A binder at this site has to cover exposed hydrophobic side chains while also satisfying the acidic groups and backbone amides that lie among them. The target was a DUF2442 domain-containing protein from an unclassified Spirosoma, possibly a single domain of it, and the binder was a helical minibinder of 70 residues. All structures here were computed, and each change in binding is a model's judgment of a predicted interface, not a measurement.

Target sequence: MAALPTFKGVFFQADQVGFELSDGRTILIPLSWSKPLAAATPKQRTSFEITELNVFWDELDEIIGVENLLYGRHLFL

Starting binder, the initial lead: SPIIDSLRKEFEKLSKSFDSFSDEQKNIHIRLGRALALAELYKNDPDMYKLFSQIATFLSKKLLRKLAAQ

Modelled complex:
Amino acid sequence: MAALPTFKGVFFQADQVGFELSDGRTILIPLSWSKPLAAATPKQRTSFEITELNVFWDELDEIIGVENLLYGRHLFL
Amino acid sequence: SPIIDSLRKEFEKLSKSFDSFSDEQKNIHIRLGRALALAELYKNDPDMYKLFSQIATFLSKKLLRKLAAQ
């Protein structure tokens, strides 16, 4: 089984959040796909922690895993 | 892994107090249980195991922090 890429960066522009991955891809998704991120202030959006395979927004109770991002699996967390 | 075993034992201990948790604390506890179950489901997939172990670690720390603050 191929190894999952890891998160290298997260950025925000317009109405989107971008995820930079170790395999060179940048994935852009609409902020509206995450109610907590869509409702958040710019400061709250940029207050995240990256742990290789997950991005955590502690204040927003939002977690985006790299496998969830790429394949849409286990989103019910 | 020793980390997941420790988190699972703490989860089971905290489950005895679940009914006394606030709604926020109950939500975190439920999500922690799901992350631990998914880590177990994927115990033979190193990447997925690591992914859910990181989520479980984060949620366990958050729950304990919220309980200490009440």

The first mutant carried F58Q in the binder's third helix, where phenylalanine lay against the target's F56, D58 and I63. Predicted binding was much weaker. Glutamine still touched F56 and hydrogen-bonded to the target's E49, but that was probably poor compensation for a broad aromatic surface.

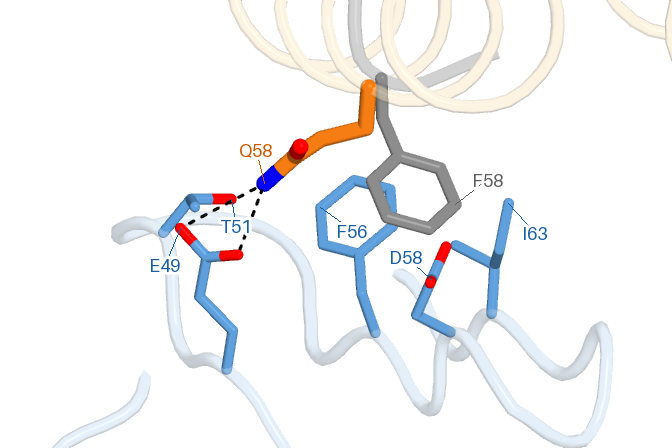
F58Q near the target's F56, D58 and I63, with the old side chain gray, the new one orange and target residues blue. In every panel, a dashed line is a polar contact in that particular model; a bond that most other predictions lack is treated as absent in the text.

A39M, Y42L and F52L came together. In the binder, A39 had no steady partner, Y42 touched and hydrogen-bonded to the target's H74, and F52 rested on H74 and L77. This mutant was predicted to bind more tightly and became the current lead. Neither M39 nor L42 made lasting contact and L52 only grazed the target, but the binder's L38 and M48 now reached the target's L75. The helices may have settled differently, though no single substitution could be credited.

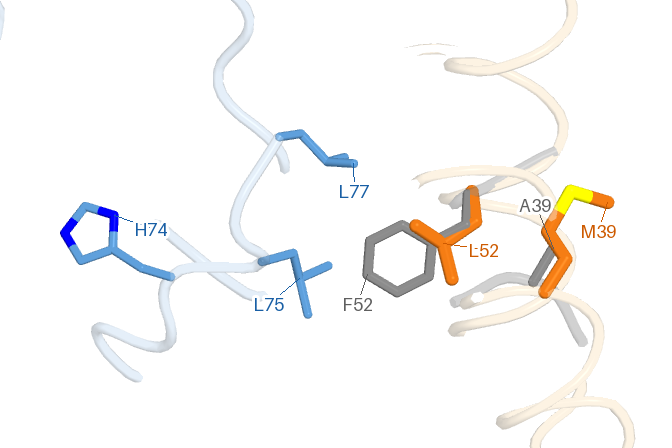
F52L and A39M with the target's H74, L75 and L77.

L51I, F58L and K62E all altered the third helix. L51 had nestled against the target's L53, N54 and G65, F58 had covered its F56 and D58, and K62 had formed salt bridges with its D58 and D61. Predicted binding fell sharply, and the model could not place the binder reliably. Putting glutamate beside two aspartates was a plausible cause, although either packing change could have contributed.

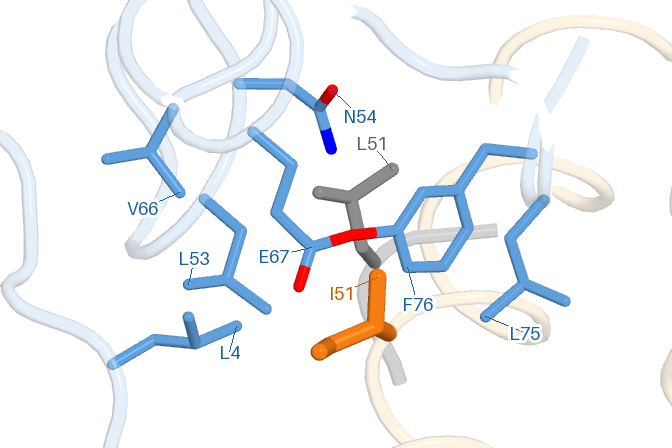
L51I among the target's L4, L53, N54 and V66.

L51Q replaced the same leucine, whose backbone also hydrogen-bonded to the target's N54. Predicted binding was reduced. Glutamine kept that bond and added others to the target's N68 and the backbone of V66 and E67, while the binder's D47 lost its hold on the target's A3 and L4. The new bonds perhaps failed to repay the cost of stripping water from an amide.

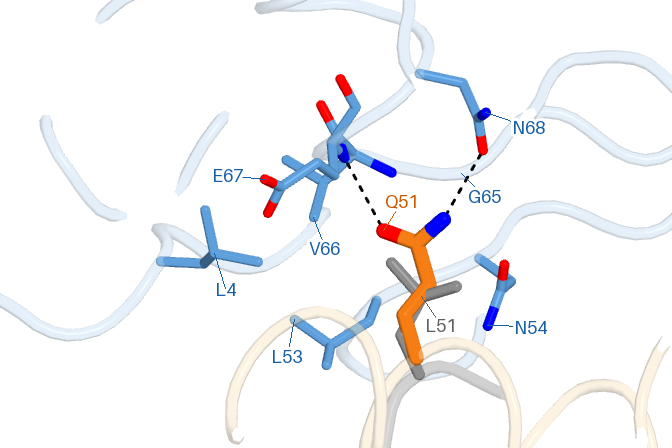
L51Q with the target's L53, N54, G65, V66, E67 and N68.

I55A shortened a central side chain that touched the target's N54, F56, I63 and L77. The mutant was predicted to bind far more weakly and had no dependable docked position. A methyl group presumably left this hydrophobic hollow unfilled.

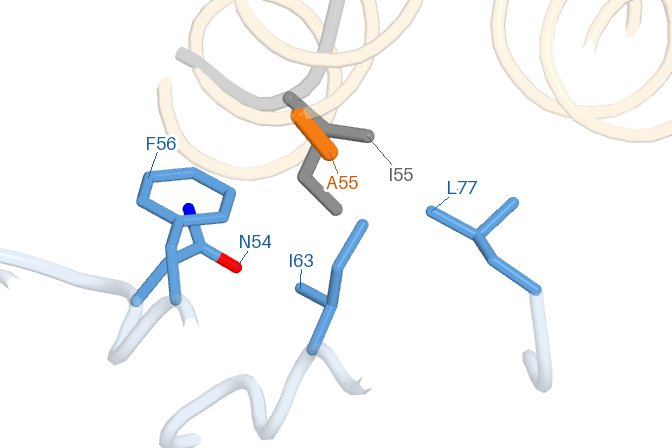
I55A beside the target's N54, F56, I63 and L77.

L51I was next paired with K62S, changing the leucine on the target's L53, N54 and G65 and the lysine between its D58 and D61. Predicted binding was much reduced. Serine hydrogen-bonded to D58 but could form no salt bridge, and isoleucine kept L53 as its only packing partner. Lost charge pairing and a poorer fit were both possible causes.

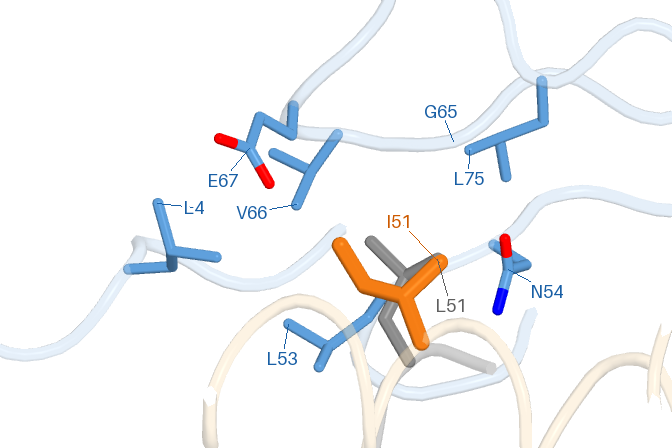
L51I alongside the target's L53, N54 and G65.

In the second helix, R31L replaced an arginine that leaned on the target's terminal L77 and hydrogen-bonded to its backbone. Predicted binding dropped steeply, with no trustworthy arrangement of the complex. Leucine cannot donate a side-chain hydrogen bond, which suggested that this chain end needed a polar partner.

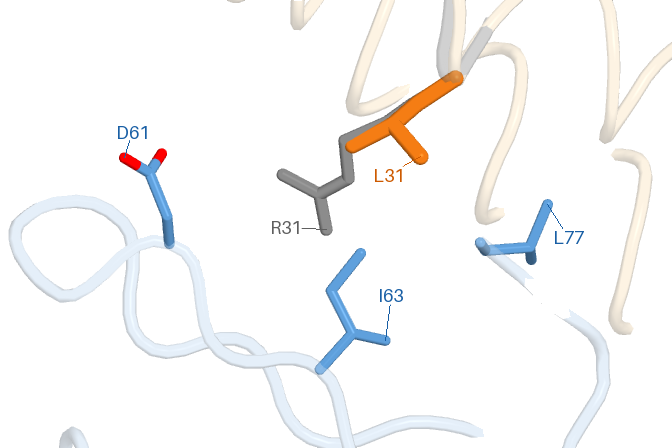
R31L laid onto the earlier design's pose, near the target's D61, I63 and L77.

I55Y with K62S changed both the isoleucine against the target's F56, I63 and L77 and the lysine paired with its aspartates. Far weaker binding was predicted, and the docking was uncertain. Tyrosine may have been too bulky, but the missing positive charge confounded that reading.

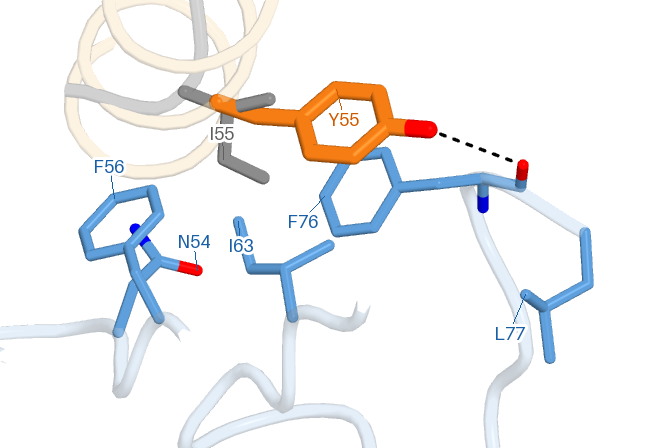
I55Y with the target's N54, F56, I63, F76 and L77.

Q54M, I55H and F58I were made together. The binder's Q54 had hydrogen-bonded to the target's T51, N54 and L53 backbone, while I55 and F58 both touched the target's F56. Predicted binding was greatly reduced, and no convincing complex emerged. Polar bonding and hydrophobic packing had been altered at once, so their effects could not be separated.

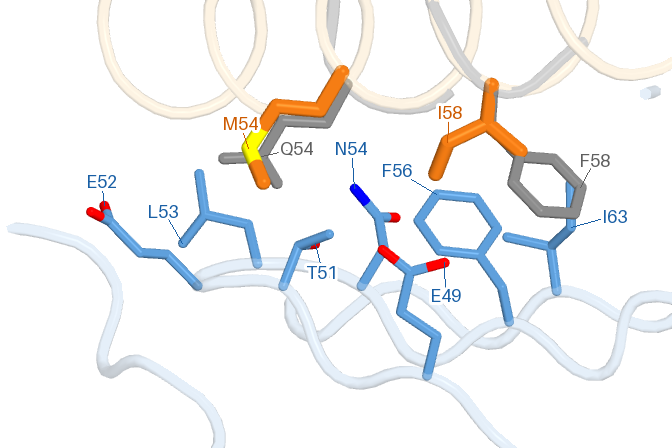
Q54M and F58I laid onto the earlier design's pose, with the target's T51, N54, F56 and I63.

D47E and I55M lengthened an aspartate that bonded to the backbone of the target's L4 and the isoleucine in its hydrophobic hollow. This pair was predicted to bind much more weakly. E47 still touched the target's A3 and L4 but lost the hydrogen bond, and M55 traded the target's F56 and L77 for F76. Similar chemistry was apparently insufficient when the shapes differed.

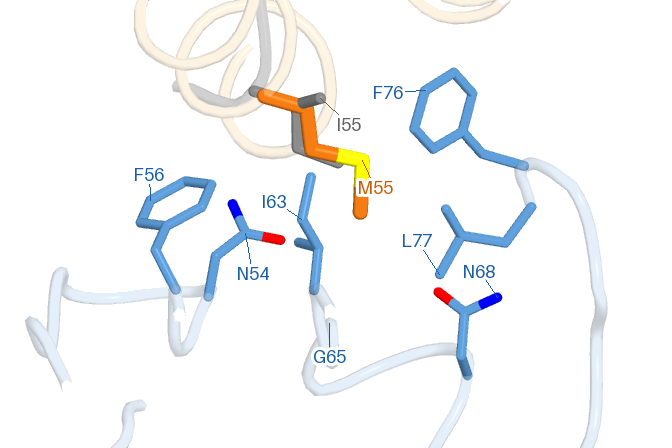
I55M among the target's N54, F56, I63, F76 and L77.

Q54E put a charge on the binder residue that bonded to the target's T51, N54 and L53 backbone. Predicted binding was greatly improved, and this mutant became the current lead. Glutamate kept those partners and added bonds to the backbone of the target's E52 and N54. A carboxylate accepts hydrogen bonds well from a run of backbone NH groups, which probably outweighed repulsion from E52. The binder's R31 also gained a salt bridge with the target's D61.

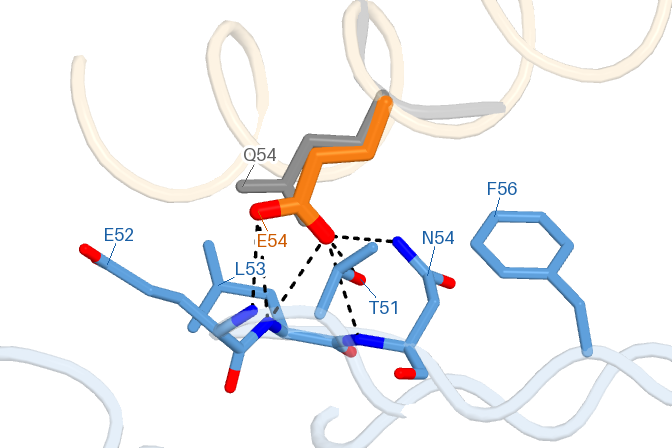
Q54E beside the target's T51, E52, L53 and N54.

R34I and F58Y followed. The binder's R34 only brushed the target's F76 and L77, while F58 lay on its F56, D58 and I63. Predicted binding was stronger, and both substitutions entered the current lead. I34 settled against L77, and Y58 kept its ring on F56 and I63 while hydrogen-bonding to the target's D58. Either could have supplied the gain.

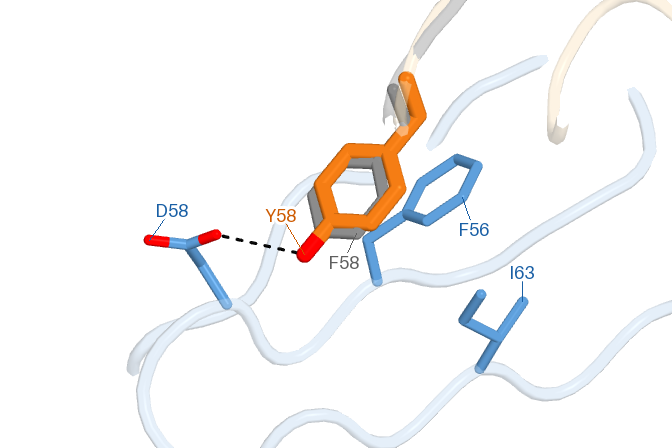
F58Y with the target's F56, D58 and I63.

A35F enlarged a second-helix alanine in contact with the target's L77. The mutant was predicted to bind more weakly. The ring met the target's F76 instead, and the binder's I55 also lost L77, suggesting that the added bulk had displaced the target's tail.

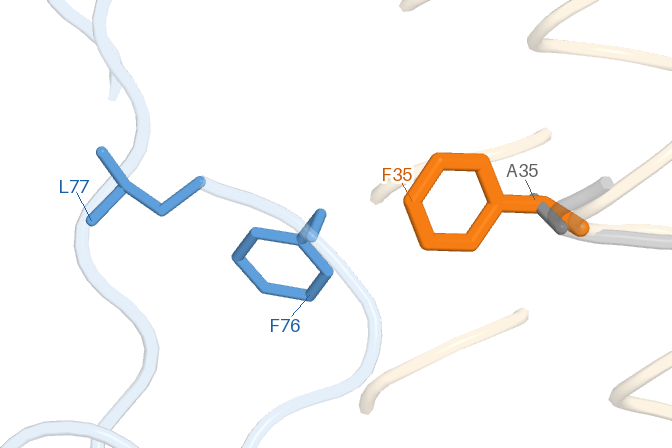
A35F next to the target's F76 and L77.

D47K, L51I and E54F changed the binder's two acids that bonded to target backbone, at L4 and at E52 through N54, along with the leucine between them. Predicted binding was far weaker, and the binder's placement became unreliable. Neither lysine nor phenylalanine could accept those hydrogen bonds, a likely cost, though isoleucine may have added to it.

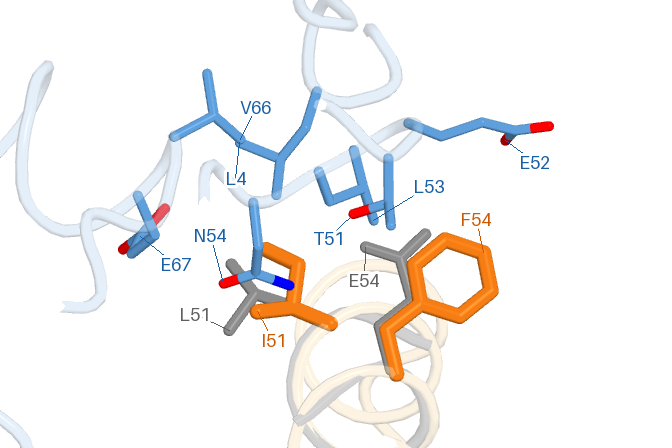
E54F and L51I laid onto the earlier design's pose, near the target's T51, E52, L53 and N54.

N27K altered a second-helix asparagine that scarcely reached the target's D61. Predicted binding was reduced. Lysine found no steady partner, and the binder's R31 lost its salt bridge to D61, perhaps because the neighboring positive charges repelled each other.

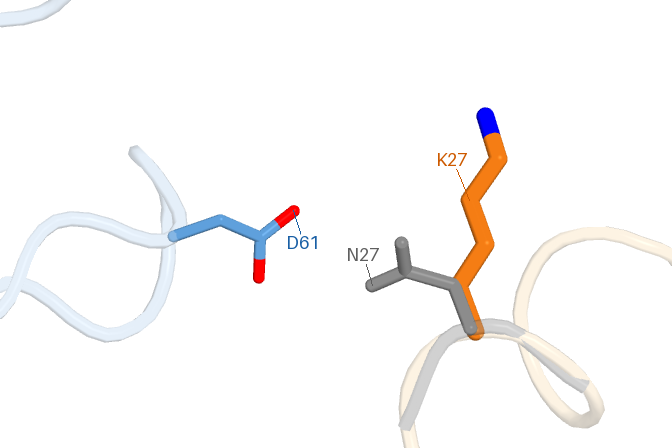
N27K near the target's D61.

Y58I replaced the tyrosine that covered the target's F56 and I63 and bonded to its D58. Weaker binding was predicted. Isoleucine retained only F56, so hydrophobicity without the ring's reach and hydroxyl seemed to fall short.

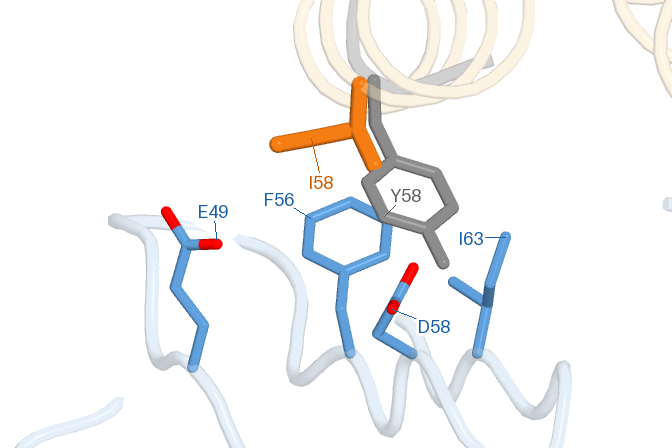
Y58I with the target's F56, D58 and I63.

D47Y and E54N neutralized the binder's acids at the target's L4 and its T51 to N54 stretch. The mutant was predicted to bind far more weakly, with no credible docking. Asparagine may have been too short and tyrosine too large to preserve the backbone bonds, but neither was tested alone.

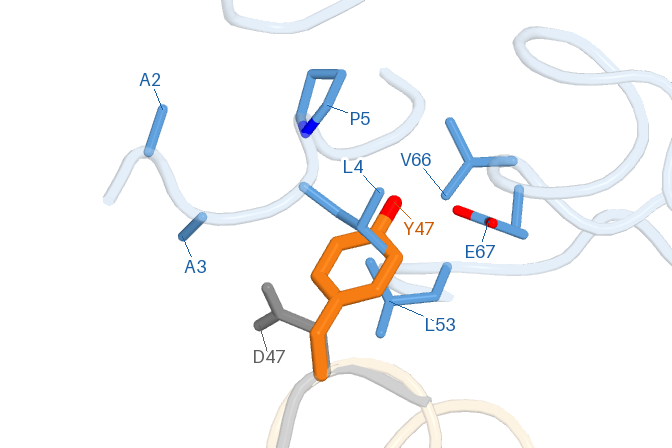
D47Y laid onto the earlier design's pose, near the target's A2, A3 and L4.

R31H changed the arginine that now linked the target's D61 with the backbone of L77. Predicted binding was weaker. Histidine touched the target's F76 and L77 but made neither polar link, and the binder's I34 and I55 lost L77. Like leucine, it probably lacked the reach and charge to hold the tail in place.

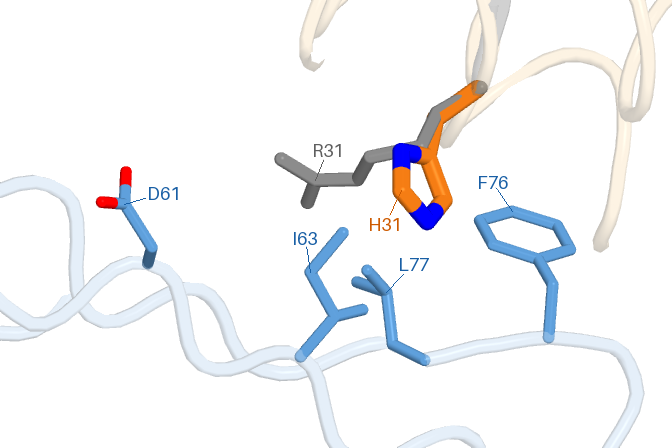
R31H with the target's D61, I63, F76 and L77.

The best design overall was therefore the mutant that introduced R34I and F58Y, which also carried A39M, Y42L, F52L and Q54E. It was predicted to bind much more tightly than the starting binder, with a confidently modelled interface.

Final binder: SPIIDSLRKEFEKLSKSFDSFSDEQKNIHIRLGIALALMELLKNDPDMYKLLSEIATYLSKKLLRKLAAQ

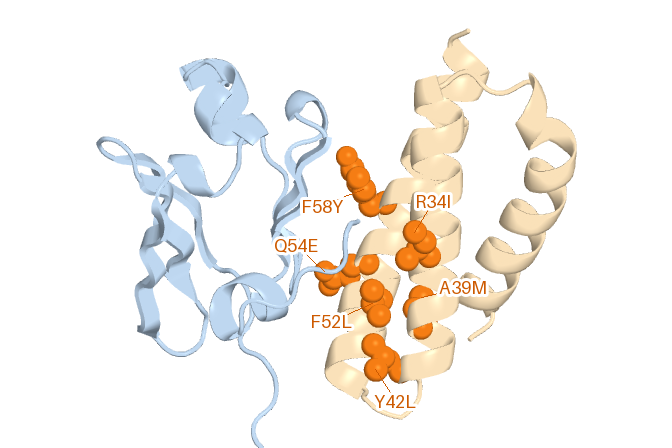
The final complex, with the target pale blue, the binder pale orange and side chains that differ from the start as orange spheres.

For this target, the predictions favored a fitted hydrophobic center on the binder: leucine at 51 against the target's L53, isoleucine at 55 among its F56, I63 and L77, and an aromatic ring at 58. Around that center they favored glutamate at 54 facing the target's loop backbone, the clearest single gain, and arginine at 31 joining its D61 and L77. Beside the target's tail, alanine suited binder position 35, and isoleucine was accommodated at 34. The binder's D47 at the target's L4, and K62 and R65 by its D58, also persisted, although 47 and 62 were changed only in combinations and 65 never. The predictions disfavored shrinking 55, placing polar amides at 51 or 58, adding bulk at 35, putting lysine at 27 and giving up the arginine at 31.